Mutating a nanobody against a Phytophthora rubi RNase H-like domain

The target is the reverse transcriptase/retrotransposon-derived protein RNase H-like domain-containing protein from Phytophthora rubi, possibly just one domain of it.

Target sequence: MIWKGQENLDLRWIRAHKSFAKLKQKVAPTPILRHFQPELQPMVVVYANDWAISAALMQEHDAVFHPVMFASRTLKSNELNYGIVEKEVLALLQVLDLGHNLLVGREIKVLARYSTLAW

Starting nanobody, numbered sequentially along the chain: EVQLVESGGGLVQPGGSLRLSCAASGRTSGILEMGWFRQAPGKGRELVASIVWNSGNTYYPDSVEGRFTISRDNAKRMVYLQMNSLRAEDTAVYYCAALAVGYDGFFKDYWGQGTQVTVSS

Structure prediction before any mutation:
């Protein structure tokens, strides 16, 4: 159980990021990855649907969020019936594992797609 | 936007084979993962194969493993489902799906219209 990691989750961040999509819609026609910058706070955007989980590690530079890495995988048979919140947690764990060397010891903000559902 | 168009469905006898094709068009550079789903009458939609685009890692549920094979052709922006040793219970509408990320960093699902596969003697 990773109770210490929950202190790095800021659910208020989820509600604030509707305007992020509106502002960044014209940035580029294809995703362009930037190198990780240690001085910038990492943000993780998670996504889950009925069959897959995905996440993006992002950083804000000059008021614009840029992706640093993406991860995606198919849900396992025993994960398909999980609730959407559980699937989003799996997506977060995927990117924390993949980006471990970049993220260790850092405060991480998390944006979940379903922030609009309860908030 | 990504558009997906399936083809290759039809009527086949038990034990037979079919190959489904899914053509992806539009902004396909953001595709992260693709899959094939099926929905039989009165049942929910189920995943039957998927492929992570960059790694090529594939997934199959137990019900089709060893019989179905997903593959891709990056140059043609095509994904295929080879279905062998077909059984009556494989009868369903088959859908191609893509998980993609847009240029603003947001994730989206895309689905095709479906193609009917009927396995009957």
């Amino acid at each position: 159980m990773i109770w210490k990691g929950q202190e790095n989750l800021d659910l208020r961040w989820i509600r604030a990021h509707k305007s992020f999509a509106k502002l960044k819609q014209k940035v580029a026609p294809t995703p362009i990855l930037r190198h990780f910058q240690p001085e910038l706070q990492p943000m993780v955007v998670v996504y889950a649907n009925d069959w897959a989980i995905s996440a993006a590690l992002m950083q804000e530079h000059d008021a614009v969020f840029h992706p640093v890495m993406f991860a995606s995988r198919t849900l396992k048979s025993n994960e398909l019936n999980y609730g959407i919140v559980e699937k989003e947690v799996l997506a977060l764990l995927q990117v924390l594992d993949l980006g471990h060397n970049l993220l260790v010891g850092r405060e991480i903000k998390v944006l979940a797609r379903y922030s609009t559902l309860a908030w | 936007e990504v558009q997906l168009v399936e083809s290759g469905g039809g009527l086949v006898q038990p034990g037979g084979s079919l190959r489904l094709s899914c053509a992806a068009s539009g902004r396909t550079s953001g595709i992260l993962e693709m899959g094939w789903f099926r929905q039989a009458p009165g049942k929910g939609r189920e995943l039957v194969a998927s492929i992570v685009w960059n790694s090529g890692n594939t997934y199959y549920p137990d019900s089709v493993e060893g019989r179905f094979t997903i593959s891709r052709d990056n140059a043609k922006r095509m994904v295929y489902l080879q279905m062998n040793s077909l059984r009556a219970e494989d009868t369903a509408v088959y859908y191609c799906a893509a998980l993609a990320v847009g240029y603003d960093g947001f994730f989206k699902d895309y689905w095709g219209q479906g193609t009917q596969v009927t396995v009957s003697s």

None of these binders has been made or tested, and all structures and binding effects are predictions.

1. The first variant changes the nanobody's F to L at position 107, in CDR3. F107 lies against target strand residues V45, Y47, S54, A55, A56 and F70. The mutation is predicted to weaken binding, and the starting design remains the reference. No reliable pose emerges for the variant. Leucine is hydrophobic too, but probably cannot cover this broad patch as a flat ring does.

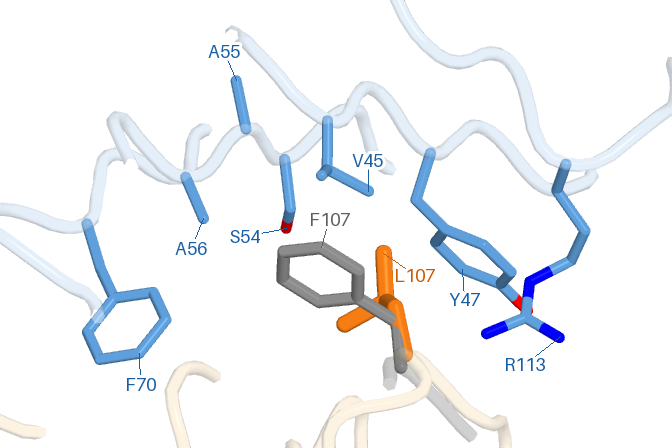
F to L at position 107, with the variant laid onto the earlier pose, shows the old side chain in gray, the new one in orange and target residues including Y47, A56 and F70 in blue. Here and below, any dashes link polar atoms that lie close in one sampled model; the text follows the consensus of the predictions, so the two can differ.

2. In CDR1, E becomes K at position 33. The glutamate rests against target W51 and T74, and hydrogen bonds to S72 and to both the side chain and backbone of T74. The predicted effect is negative, so the reference stays. The variant cannot be placed with confidence, plausibly because lysine cannot accept hydrogen bonds as a carboxylate does.

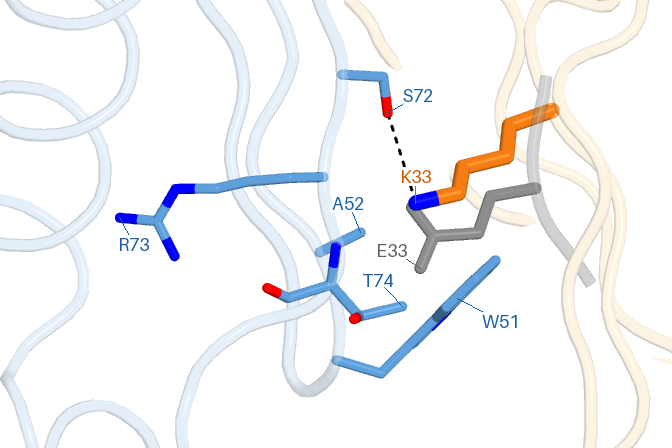
E to K at position 33 is shown with target W51, S72, R73 and T74.

3. This variant combines E to R at position 33 with L to I at position 99, in CDR3. E33 makes the bonds just described, while L99 contacts target Y47 and W51. The calculation disfavors the pair, and neither mutation is kept. The pose is uncertain. Losing the carboxylate is a plausible cause, but this variant alone cannot separate the two effects.

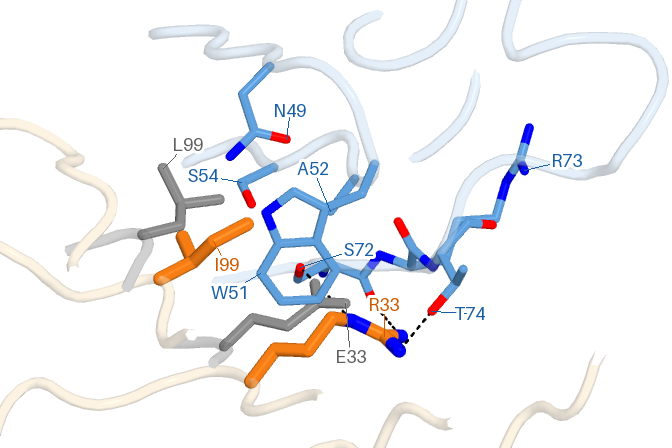
E to R at position 33 and L to I at position 99 appear with target W51, S72, R73 and T74.

4. Next comes L to G at position 99, removing the side chain that meets target Y47 and W51. This is predicted to impair binding and is dropped. No dependable pose is found. Glycine presumably leaves a gap beside the two aromatic rings and may also loosen CDR3.

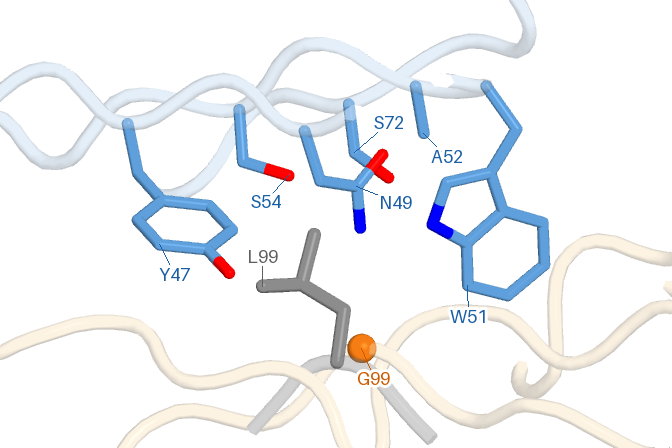
L to G at position 99 is shown near target Y47, N49 and W51.

5. The CDR1 mutation S to D at position 29 replaces a serine that only grazes target T30. It is predicted to strengthen binding, and the variant becomes the reference. D29 makes fuller contact with T30, suggesting that a somewhat larger side chain reaches this target loop more easily.

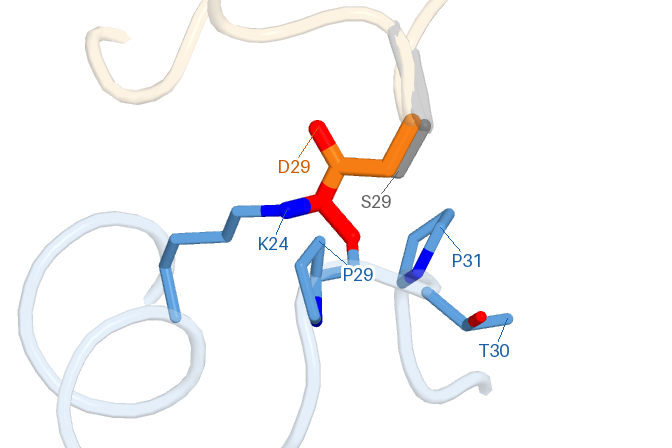
S to D at position 29, with the old binder laid onto the new pose, appears beside target P29, T30 and P31.

6. Now L to I at position 99 is tried alone, again at the contact with target Y47 and W51. The calculation favors it, and it is carried forward. I99 touches the same two rings. Elsewhere, the nanobody's E33 gains a hydrogen bond to the backbone of target R73 but loses its packing against T74, and the nanobody's D109 loses its bond to target N49. Isoleucine branches closer to the backbone and may seat the loop better while keeping the hydrophobic contact. The result also points to arginine as the problem in variant 3.

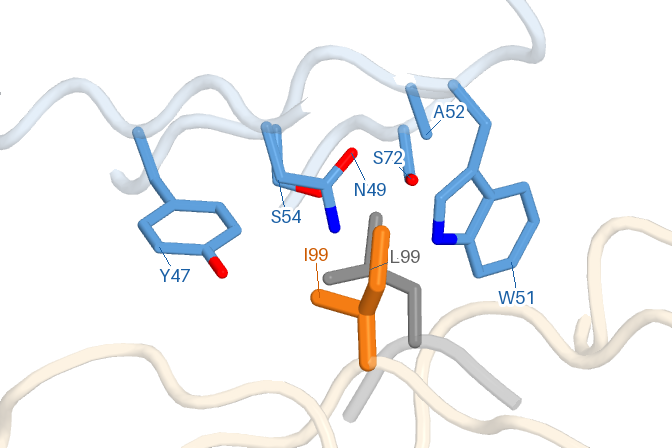
L to I at position 99 is shown with target Y47, N49 and W51.

7. This variant carries only E to R at position 33. In the reference, E33 contacts target W51 and R73 and hydrogen bonds to S72, T74 and the backbones of R73 and T74. The predicted effect is strongly negative, so glutamate stays. The calculation yields no trustworthy pose. Like lysine, arginine donates hydrogen bonds where the site seems to need an acceptor, and it would bring positive charge close to target R73.

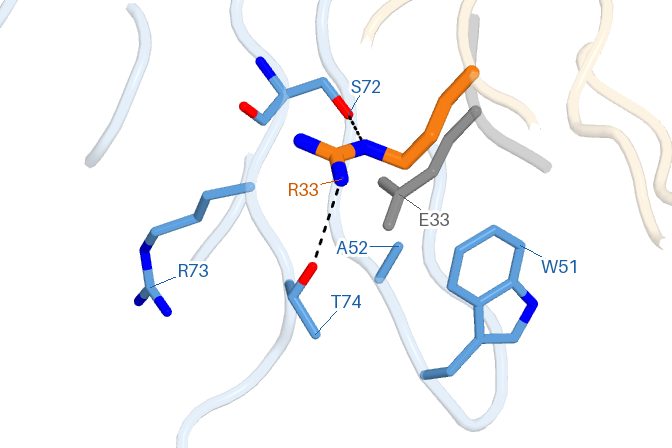
E to R at position 33 is drawn with target W51, S72, R73 and T74.

8. In CDR3, F to Y at position 106 adds a hydroxyl to a ring that contacts target F20 and L111. The mutation is predicted to be harmless but no real help, and it is not kept. Y106 gives up those contacts and only brushes target R113. That this costs so little suggests the exact placement of this ring is not critical.

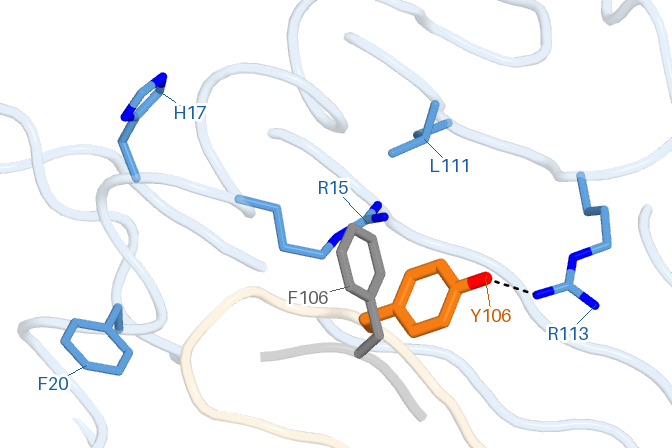
F to Y at position 106 appears with target F20, L111 and R113.

9. The mutation D to G at position 104 removes a CDR3 side chain with no consistent target contact. Predicted binding is essentially unchanged, as is the reference. G104 comes marginally into contact with target K24, V27 and A28, and the nanobody's V101 gains a contact with target P31. The aspartate seems dispensable, and the added contacts bring no evident benefit.

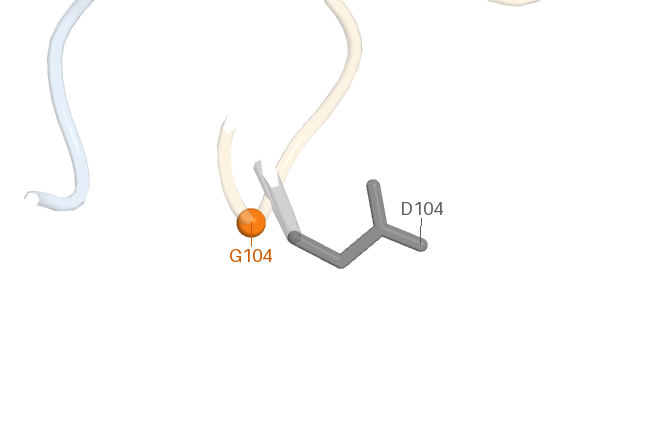
D to G at position 104 is shown with the old binder laid onto the new pose and no target residue near enough to draw.

10. At the end of CDR1, G becomes Y at position 35. The glycine makes only faint contact with target W51. The change is predicted to be very harmful and is discarded. The complex can no longer be modelled with confidence. A likely explanation is that glycine leaves room for the target's tryptophan, and a tyrosine ring crowds that space.

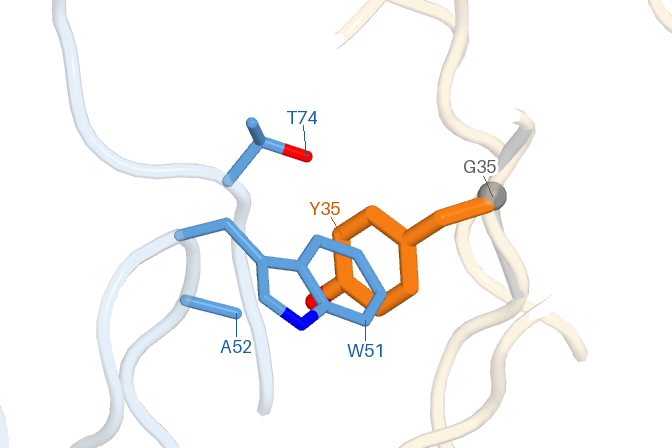
G to Y at position 35, with the variant laid onto the earlier pose, appears beside target W51, A52 and T74.

11. Two mutations come together: L to V at position 32, in CDR1, and K to Q at position 108, in CDR3. L32 contacts target F70, while K108 just skims Y47. The pair is predicted to improve binding, and both enter the reference. V32 touches S72 as well as F70, and Q108 still only skims Y47. The nanobody's framework L47 gains contact with target W51, and its D109 regains the bond to N49. A closer fit of valine against the strand or the removal of a positive charge could contribute, but neither mutation can be credited alone.

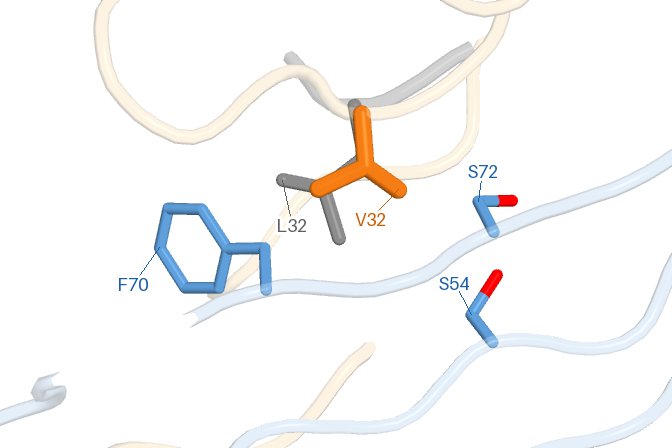
L to V at position 32 is shown with target S54, F70 and S72.

12. At the base of CDR3, A to V at position 97 enlarges a residue that lightly touches target W51. The predicted effect is neutral, and alanine is retained. V97 does meet W51 more fully, so there appears to be room for it, but an extra contact need not bring a net gain.

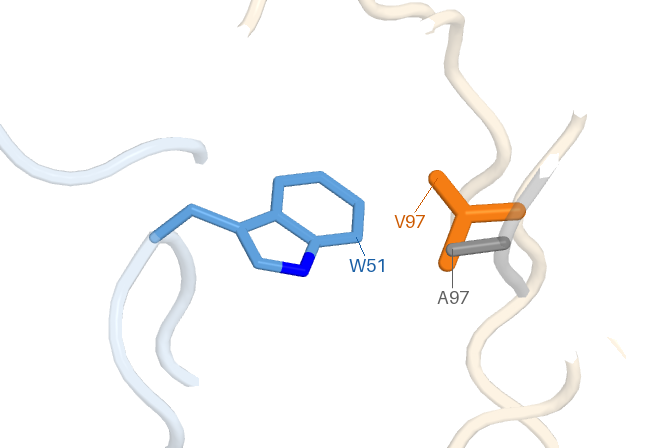
A to V at position 97 is drawn beside target W51.

13. The CDR3 mutation V to L at position 101 lengthens a side chain that rests on target F70. It is predicted to be helpful, giving a new reference. L101 keeps F70 and also reaches M58, although the nanobody's D109 again loses its bond to target N49. Covering more of this hydrophobic surface probably outweighs that loss.

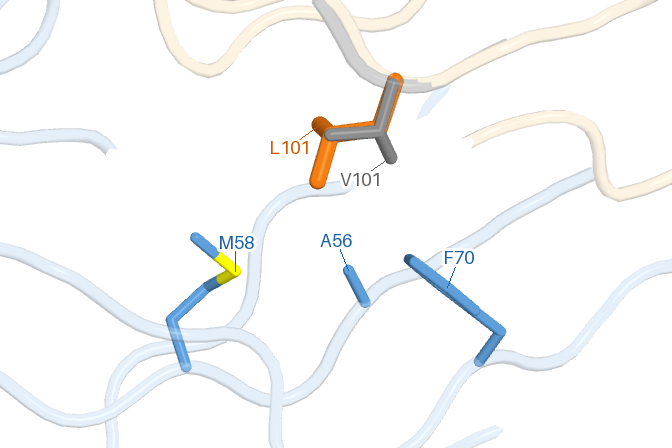
V to L at position 101 appears with target A56, M58 and F70.

14. This variant pairs E to Y at position 33 with S to R at position 50, in CDR2. E33 holds its hydrogen bonds along target S72 to T74, and S50 also bonds to T74. The calculation strongly disfavors the combination, and the reference stands. No convincing pose results. Two bulky replacements probably disrupt the same polar site, though their individual shares are unknown.

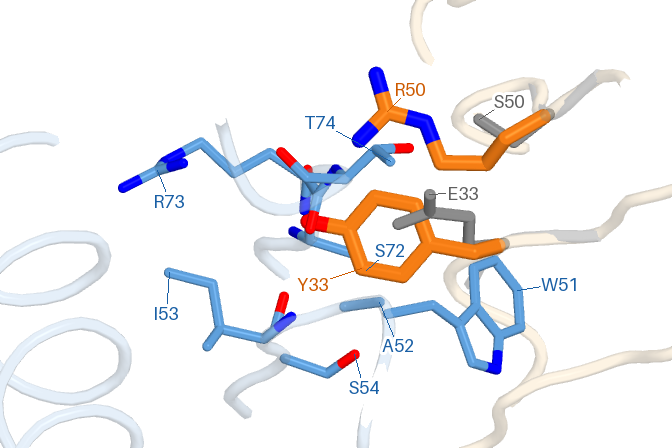
E to Y at position 33 and S to R at position 50, with the variant laid onto the earlier pose, are shown near target W51, S72, R73 and T74.

15. Next is Q to W at position 108, where glutamine has only glancing contact with target Y47 and R113. The mutation is predicted to weaken binding greatly, so glutamine stays. The variant has no well-defined placement. The light contacts do not explain so large an effect, but a rigid indole might crowd the interface or reshape CDR3 where flexible lysine and glutamine fit.

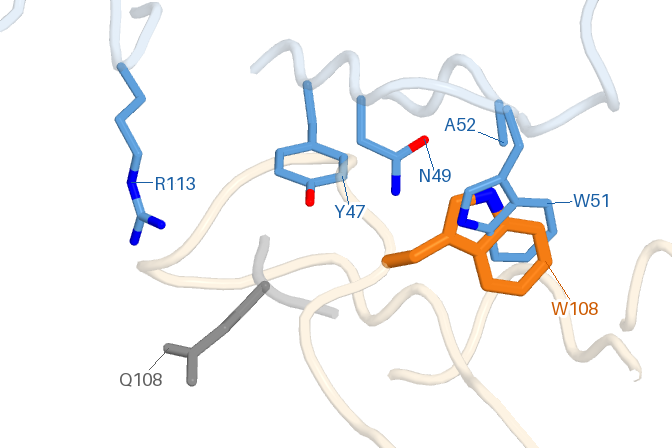
Q to W at position 108, with the variant laid onto the earlier pose, appears with target Y47, W51 and R113.

16. In CDR1, G to S at position 30 alters a residue with no stable target contact. The calculation shows no clear preference, and glycine remains. S30 just reaches target P31, while the backbone of the nanobody's F107 loses a hydrogen bond to target R113. This position appears to tolerate a small side chain without profiting from it.

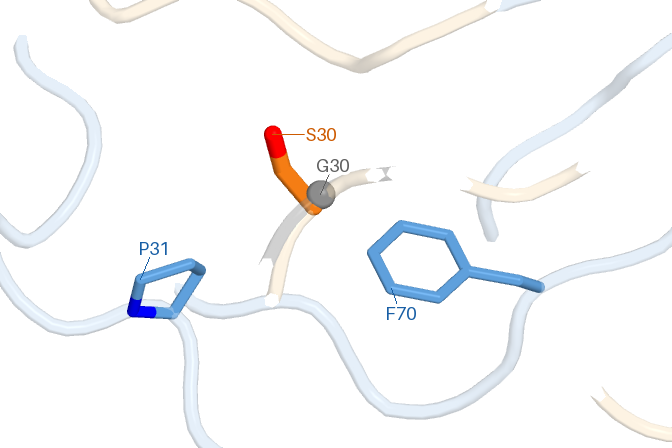
G to S at position 30 is shown with target P31 and F70.

17. The mutation D to Y at position 29 replaces an aspartate that now lies against target P31. Predicted binding stays about level, and the reference is kept. Y29 contacts both T30 and P31. Since tyrosine does about as well as aspartate, the earlier gain over serine may owe more to reach than to negative charge.

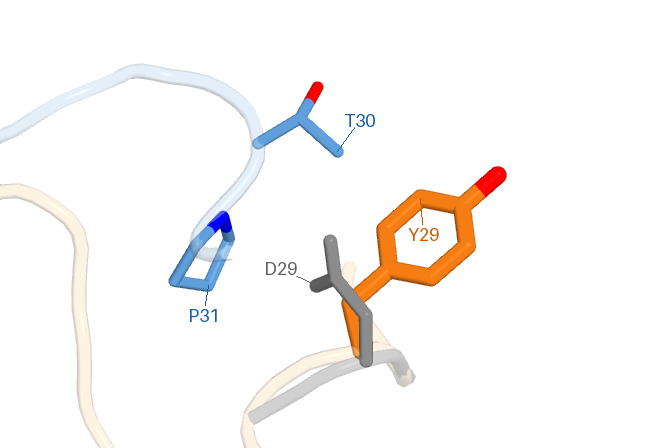
D to Y at position 29 is drawn with target T30 and P31.

The best design overall is variant 13. It carries S to D at position 29, L to V at position 32, L to I at position 99, V to L at position 101 and K to Q at position 108. It is predicted to bind far better than the starting nanobody, and its interface is modelled with confidence.

Final nanobody: EVQLVESGGGLVQPGGSLRLSCAASGRTDGIVEMGWFRQAPGKGRELVASIVWNSGNTYYPDSVEGRFTISRDNAKRMVYLQMNSLRAEDTAVYYCAAIALGYDGFFQDYWGQGTQVTVSS

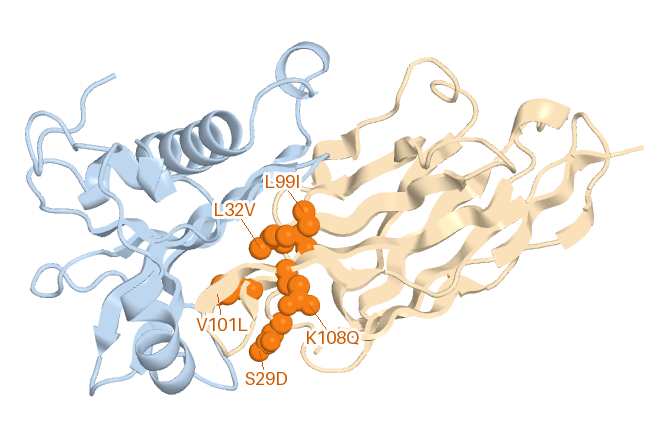
The whole final complex shows the target in pale blue, the nanobody in pale orange and the side chains that differ from the start as orange spheres.

Against this target, the predictions favor hydrophobic coverage of the strands beside a polar anchor. The anchor is the nanobody's E33, whose carboxylate bonds along target S72 to T74, with S50 adding a bond to T74. Coverage comes from an aromatic F107 over target Y47 and S54 to A56, a branched I99 against Y47 and W51, and L101 reaching M58 and F70. V32 against the target's F70 and S72 is favored together with Q108. At position 29, a side chain larger than serine seems useful for reaching target T30 and P31. Positions 30, 97, 104 and 106 accept the substitutions tried without clear gain.

The calculation disfavors positive charge at position 33, bulky replacements at 33 and 50 together, leucine at 107 and glycine at 99. It also disfavors the large aromatics tried at 35 and 108, so a position that makes little contact should not be assumed to have room to spare.